# Minibinder variants against an Smr domain-containing protein from Oscillospiraceae

Target sequence: MKAITRELNLELGRPTADEALRRLEAELEAARHMNTPLLKLIHGYGSSGKGGRIRTASRKYLLAQQEKGRIAAVVPGERFTIFDETTRRALQQYPHLRQDRDLERENMGVTFVFMRRF

Starting binder sequence: MSPEEAREAVEALRNGDDPEKLGESGALKNAADRRDIFAAFREMPDDPLGRAMERYDRAPRGSRERLEALDDILRILAQ

Structure prediction before any mutation:
Amino acid sequence: MKAITRELNLELGRPTADEALRRLEAELEAARHMNTPLLKLIHGYGSSGKGGRIRTASRKYLLAQQEKGRIAAVVPGERFTIFDETTRRALQQYPHLRQDRDLERENMGVTFVFMRRF
Amino acid sequence: MSPEEAREAVEALRNGDDPEKLGESGALKNAADRRDIFAAFREMPDDPLGRAMERYDRAPRGSRERLEALDDILRILAQ
Repeated sequence: MKAITRELNLELGRPTADEALRRLEAELEAARHMNTPLLKLIHGYGSSGKGGRIRTASRKYLLAQQEKGRIAAVVPGERFTIFDETTRRALQQYPHLRQDRDLERENMGVTFVFMRRF
Repeated sequence: MSPEEAREAVEALRNGDDPEKLGESGALKNAADRRDIFAAFREMPDDPLGRAMERYDRAPRGSRERLEALDDILRILAQ
């Protein structure tokens, strides 16, 4: 079965971190309402180290949401490898992720958000 | 990564644990750490997980061989 991955490019329109967070918050609420099991966030990470404002803000927000039980798991793209236990469980539940182009690439510009426990 | 750290990471992986928890750095930080783990598996030629890991490491990205090796790894670790 092809699972549904909602891909969100949080950099579109060159938003501020606050604007990107408001979009992320709205998209997570929509995902909960629509029972979307998984989102792939594209947020970049900046060449200067400061260009990761959207990444930093997004990941901080997501971790807080996970602590509140609103998100089951968060996998940073750099940990999207078979050496990460959460990733291995995700690959079991969502076989289409086995062919995701970012698997084993350590892409610091993406984050996977799993809405359902697996 | 030292040979001892690589062996510990292999054991963590086999036990379903997160090898990222090893050492103060805790995470597999770079490709060199992962290469050290693959090298540790090559020292276990009769180990089915090690053979699947080596197939995975050597297979071209996007190939059927890489997907099959990944499927084998996940199947073995699920048992």

All structures and binding effects described here were computed, not observed in experiments.

## 1. Leu13, Asp17 and Arg34

Putting alanine in place of the binder's Leu13, asparagine in place of Asp17 and lysine in place of Arg34 was predicted to weaken binding, so the starting design remained the running best. Lys34 preserved the salt bridge to target Glu106 and the packing on Phe83. However, the binder shifted, and positions 13 and 17 both lost hold of target Arg88, a possible cause of the decline.

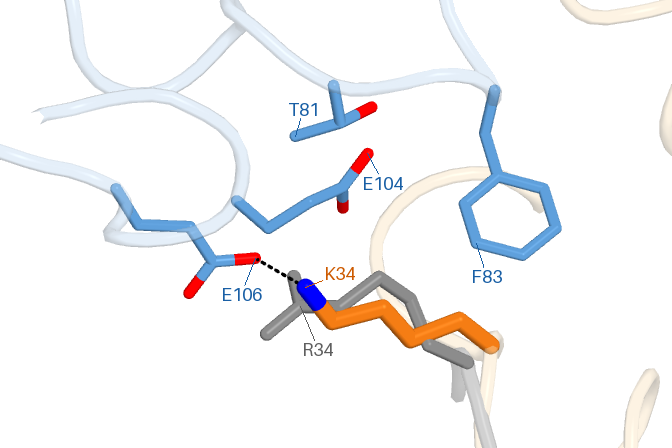
Lysine in place of Arg34 near target Phe83, Glu104 and Glu106, with the old side chain gray, the new one orange and target residues blue. The close-ups each come from a single predicted structure, whose polar contacts are dashed; the text counts only contacts that most of the models share.

## 2. Phe38

The binder bearing leucine in place of Phe38 was predicted to perform like the running best and was not kept. The smaller side chain on helix 3 lost contact with target Phe83. Binder Leu13 picked up that ring and Arg34 gained a salt bridge to target Glu104, perhaps compensating.

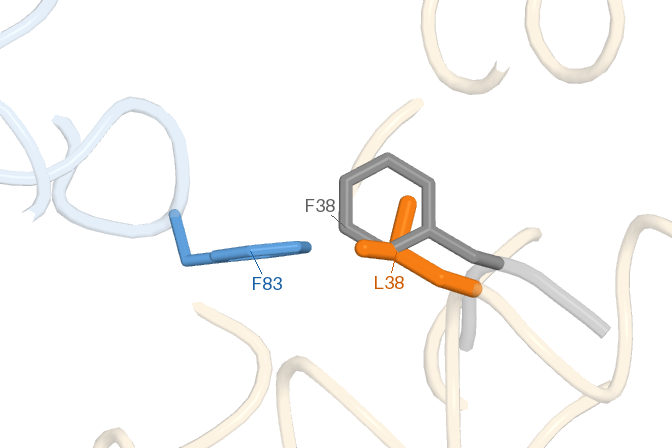
Leucine in place of Phe38, with target Phe83.

## 3. Leu13, Leu67 and Leu74

With tyrosine in place of Leu13, glutamate in place of Leu67 and methionine in place of Leu74, affinity was estimated to be far below that of the running best. No reliable pose emerged. The leucines had lain against target Arg88, Leu91, Arg98 and Gln99, but the loss could not be traced to any one edit.

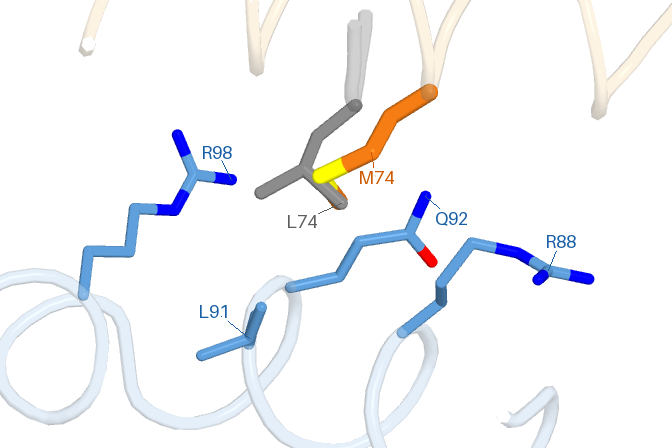
Methionine in place of Leu74, with target Arg88, Leu91, Gln92 and Arg98.

## 4. Asp17, Met53 and Arg61

With tryptophan in place of Asp17, phenylalanine in place of Met53 and lysine in place of Arg61, predicted affinity decreased sharply. Phe53 still met target Ile82 and Phe83, but Trp17 found no lasting partner. In a shifted pose, Lys61 bonded to the backbone of target Asp100 instead of Leu103 and Glu104. Arginine's branched tip can donate hydrogen bonds in an arrangement that lysine may have failed to reproduce.

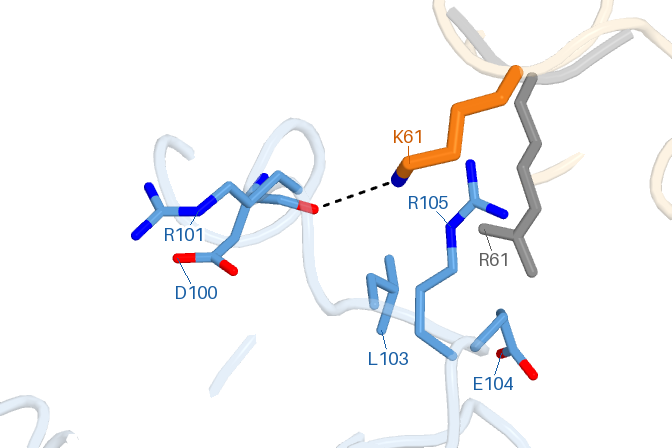
Lysine in place of Arg61, with target Asp100, Leu103, Glu104 and Arg105.

## 5. Leu28, Arg61 and Leu77

Glutamine in place of Leu28, proline in place of Arg61 and valine in place of Leu77 were together predicted to weaken binding greatly. The binder could not be placed with confidence. Proline cannot donate the hydrogen bonds that Arg61 made, and glutamine put a polar group where leucine had met target Phe83. Either could have mattered.

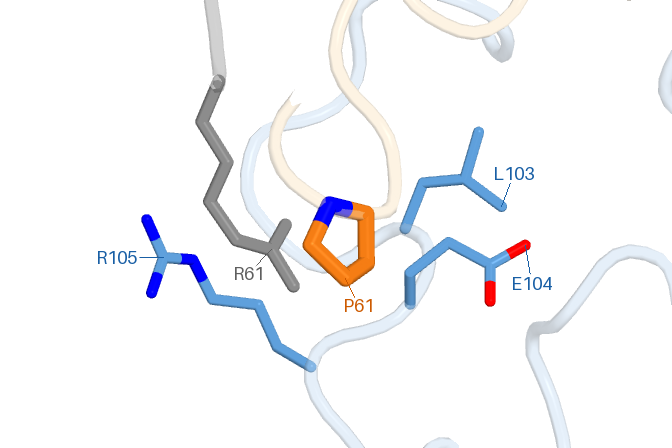
Proline in place of Arg61, overlaid on the earlier pose, with target Leu103, Glu104 and Arg105.

## 6. Glu20, Arg34 and Leu74

The binder bearing lysine in place of Glu20, leucine in place of Arg34 and tyrosine in place of Leu74 was predicted to fall far short of the running best. Its pose was uncertain. The edits removed the charges that had paired with target Arg79 and Glu106, and Tyr74 may have been too bulky beside target Leu91.

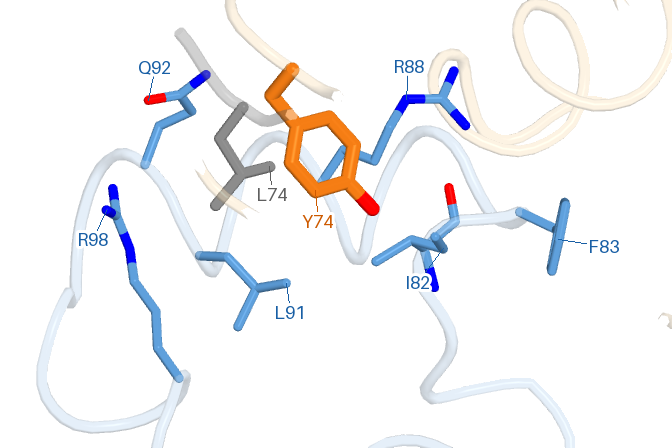
Tyrosine in place of Leu74, overlaid on the earlier pose, with target Arg88, Leu91 and Arg98.

## 7. Leu13, Asp17 and Leu28

With alanine in place of Leu13, phenylalanine in place of Asp17 and methionine in place of Leu28, estimated affinity was much lower than that of the running best. No dependable complex was obtained. As in variant 1, both binder residues that had held target Arg88 from helix 1 and the following loop were replaced, which may have loosened that edge.

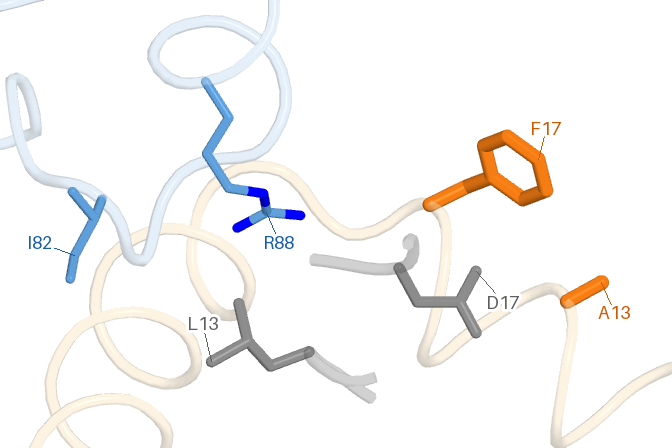
Phenylalanine in place of Asp17 and alanine in place of Leu13, overlaid on the earlier pose, with target Ile82 and Arg88.

## 8. Leu13, Leu67 and Leu70

With valine in place of each of Leu13, Leu67 and Leu70, predicted affinity dropped steeply. The binding geometry was unresolved. Valine is shorter than leucine and less comfortable in helices, so it plausibly failed to reach target Arg88, Arg98 and Gln99, or unsettled helices 1 and 5.

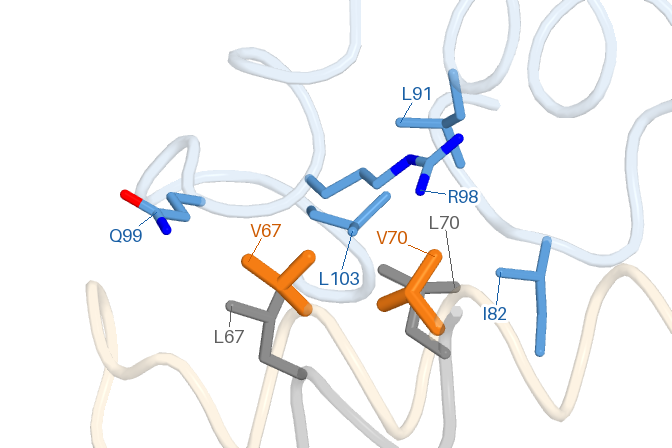
Valine in place of Leu70 and Leu67, with target Leu91, Arg98 and Gln99.

## 9. Asp57

Phenylalanine in place of Asp57 was predicted to strengthen binding, and this variant became the running best. The aspartate on helix 4 had no lasting target contact, whereas the ring packed against target Ile82, Phe83 and Glu104. Covering that largely hydrophobic patch, and removing a negative charge near Glu104, probably explained the gain. The pose shifted, bringing binder Leu13 onto Phe83 and drawing Leu74 away from target Leu91 and Arg98.

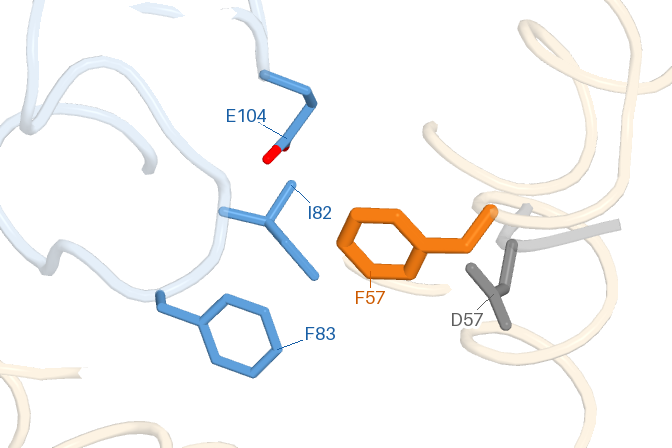
Phenylalanine in place of Asp57, with target Ile82, Phe83 and Glu104.

## 10. Arg61, Leu74 and Leu77

The binder bearing lysine in place of Arg61, alanine in place of Leu74 and valine in place of Leu77 was predicted to underperform the running best by a wide margin. It had no trustworthy pose. Besides replacing the arginine that bonded to the target backbone, the edits shortened two helix 5 side chains that had rested on target Arg88.

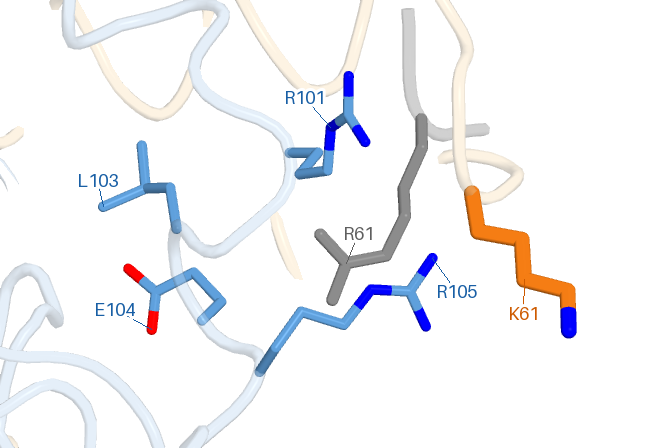
Lysine in place of Arg61, overlaid on the earlier pose, with target Leu103, Glu104 and Arg105.

## 11. Leu22, Ser25 and Leu70

With isoleucine in place of Leu22, leucine in place of Ser25 and tyrosine in place of Leu70, affinity was estimated to be far lower than that of the running best. The modelled placement was unreliable. Leu22 had touched target Leu63, Val74 and Pro76, and Leu70 had lain against Arg98. Changing their shapes may have spoiled the fit.

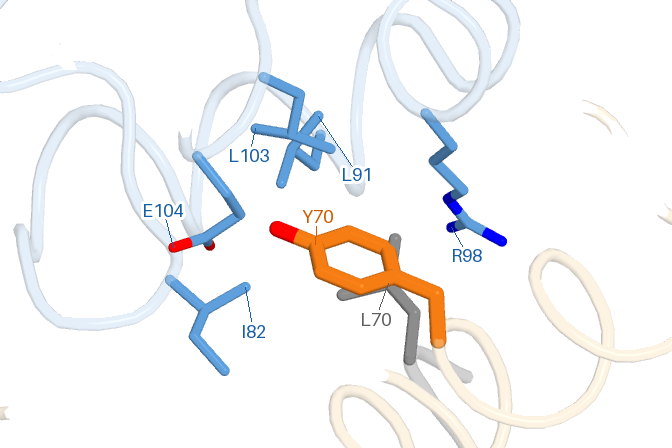
Tyrosine in place of Leu70, with target Ile82, Leu91 and Arg98.

## 12. Val10, Arg61 and Ile73

With aspartate in place of Val10, tryptophan in place of Arg61 and tyrosine in place of Ile73, predicted affinity decreased greatly. Asp10 made no stable contact, while Tyr73 kept target Ile82 and added Arg88. Trp61 leaned on target Arg101 without arginine's backbone hydrogen bonds, and the shift pulled binder Leu13 and Arg34 off target Phe83. These losses probably outweighed the new packing.

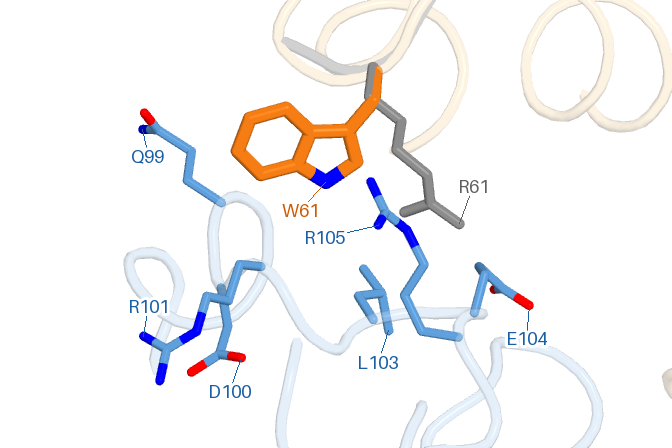
Tryptophan in place of Arg61, with target Arg101, Leu103, Glu104 and Arg105.

## 13. Ala9, Leu13 and Asn30

Leucine in place of Ala9, phenylalanine in place of Leu13 and histidine in place of Asn30 were predicted to strengthen binding, and all were carried into the new running best. Leu13 had touched target Phe83, but Phe13 spanned Phe83 and Arg88 and added a backbone hydrogen bond with the latter. The pose shifted, and binder Leu74 regained target Leu91 and Arg98. Neither Leu9 nor His30 engaged the target steadily, making Phe13 a plausible contributor, though it was not tested alone.

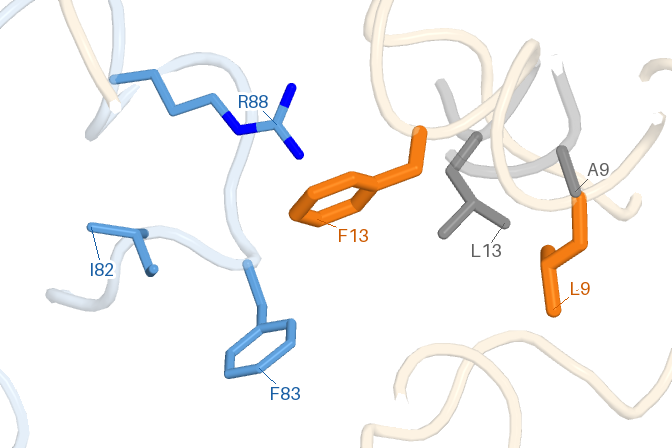
Phenylalanine in place of Leu13 and leucine in place of Ala9, with the old binder overlaid on the new pose, near target Phe83 and Arg88.

## 14. Val10

The binder bearing isoleucine in place of Val10 was predicted to perform like the running best and was set aside. Neither residue on helix 1 made a lasting target contact, so the extra carbon apparently had little to act on.

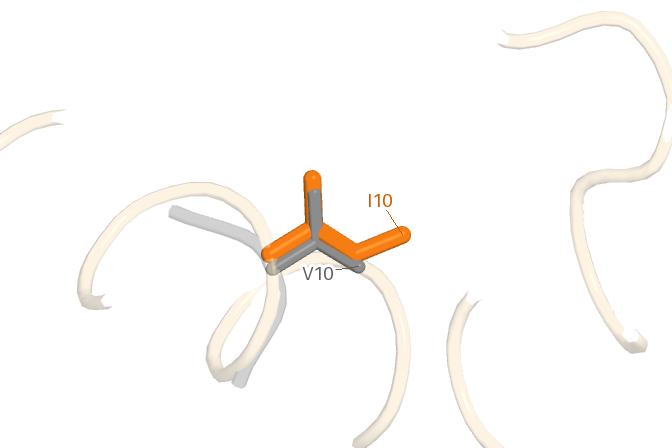
Isoleucine in place of Val10, with no target residue close enough to draw.

## 15. Ser25, Lys29 and Phe38

With leucine in place of Ser25, phenylalanine in place of Lys29 and leucine in place of Phe38, estimated affinity was far below that of the running best. Phe29 reached target Phe83, but Leu25 made no stable contact and Leu38 let go of that ring. Binder Arg34 lost target Phe83 and Glu106, and Met53 lost Ile82. Leu38 had been tolerated in variant 2, so any cost from it seemed to depend on its surroundings.

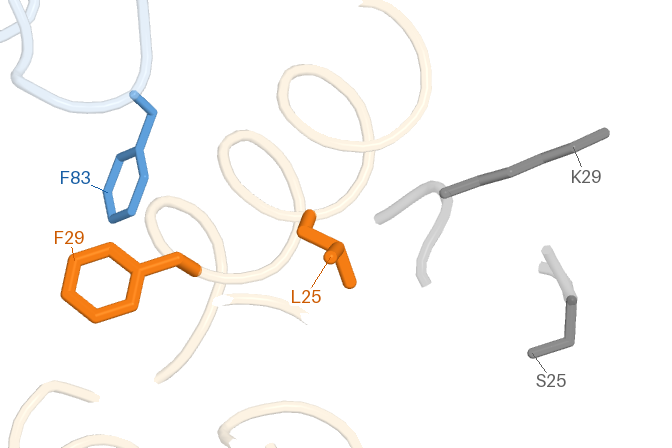
Phenylalanine in place of Lys29 and leucine in place of Ser25, with the old binder overlaid on the new pose, near target Phe83.

## 16. Lys21, Ser25 and Met53

With glutamate in place of Lys21, leucine in place of Ser25 and leucine in place of Met53, predicted affinity decreased. Glu21 gained a backbone hydrogen bond with target Arg79, and Leu25 stayed unengaged. Leu53 only grazed target Ile82 and Phe83, suggesting that methionine's longer, flexible chain fitted there better.

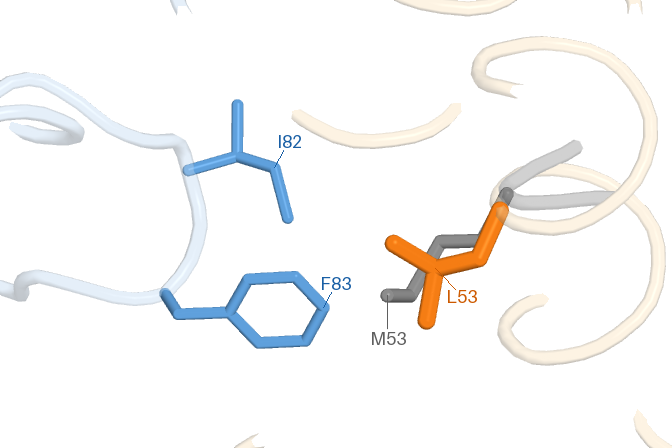
Leucine in place of Met53, with target Ile82 and Phe83.

## 17. Leu67

Histidine in place of Leu67 was predicted to leave binding about as it was, and the running best stayed unchanged. The new side chain kept target Gln99 but lost Arg98, while binder Leu74 picked up target Arg88. This polar stretch of the target apparently did not require a leucine at position 67.

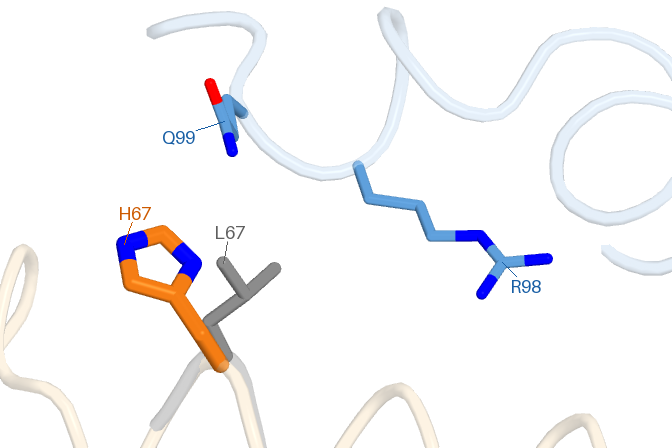
Histidine in place of Leu67, with target Arg98 and Gln99.

## 18. Ser25, Lys29 and Ile73

The binder bearing leucine in place of Ser25, phenylalanine in place of Lys29 and threonine in place of Ile73 was predicted to outperform the running best and replaced it. Positions 25 and 29 on helix 2, previously unengaged, both packed on target Phe83, while Thr73 only brushed the Ile82 that isoleucine had packed against. Binder His30 gained a hydrogen bond to target Glu104, though Arg34 lost Phe83 and Glu106.

Variant 15 shared both helix 2 edits, so their apparent benefit depended on keeping Phe38, introducing Thr73, or both. The contacts did not settle which.

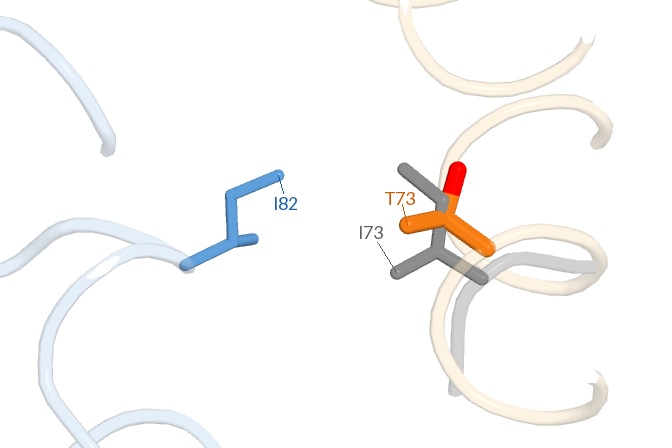
Threonine in place of Ile73, with target Ile82.

## 19. Met53

With histidine in place of Met53, affinity was estimated to be far lower than that of the running best, and the edit was dropped. No credible pose remained. Methionine had packed on target Phe83, and a rigid, polar ring probably suited that hydrophobic spot poorly.

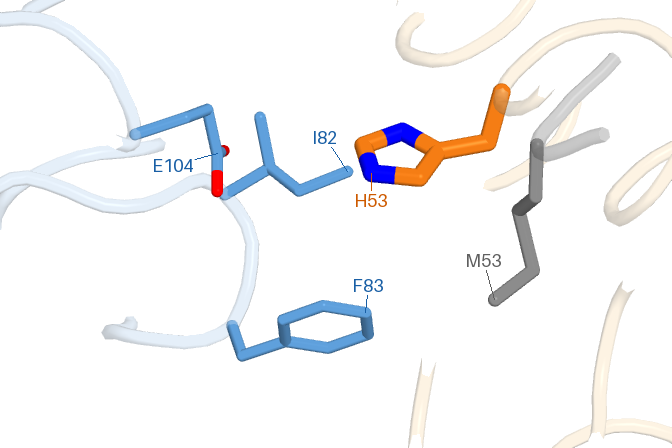
Histidine in place of Met53, with target Ile82, Phe83 and Glu104.

## The final design and what the target favors

Variant 18 was the best overall, with a confidently modelled interface and predicted binding far better than at the start. It carried Leu9, Phe13, Leu25, Phe29, His30, Phe57 and Thr73.

Final binder sequence: MSPEEARELVEAFRNGDDPEKLGELGALFHAADRRDIFAAFREMPDDPLGRAMERYFRAPRGSRERLEALDDTLRILAQ

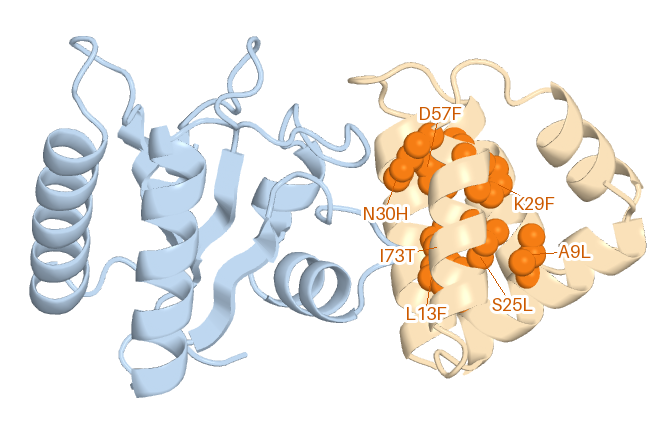
The final complex, with the target pale blue, the binder pale orange and side chains that differ from the start as orange spheres.

Above all, the predictions favored hydrophobic side chains around the target's Ile82 and Phe83 loop residues. Binder Phe13, Leu25, Phe29, Met53 and Phe57 enclosed Phe83, and Phe13, Tyr56 and Phe57 covered Ile82. Phe57 was the only gain shown by a single edit.

Beside that patch, they favored hydrogen-bond donors: binder His30 for target Glu104 and Glu106, Tyr56 for Glu104, and Arg61 for the backbone of Leu103 and Glu104, despite the like charge of target Arg105. On helix 5, they favored keeping Leu70 and Leu74 against target Arg98, with Leu74 also meeting Arg88 and Leu91, and Asp71 supplying a salt bridge to Arg98.

The clearest thing to avoid was histidine in place of Met53. Every variant that replaced Arg61, Leu70 or Leu74, or shrank Leu13, was also predicted to bind less well, although each carried other edits that could have shared the blame.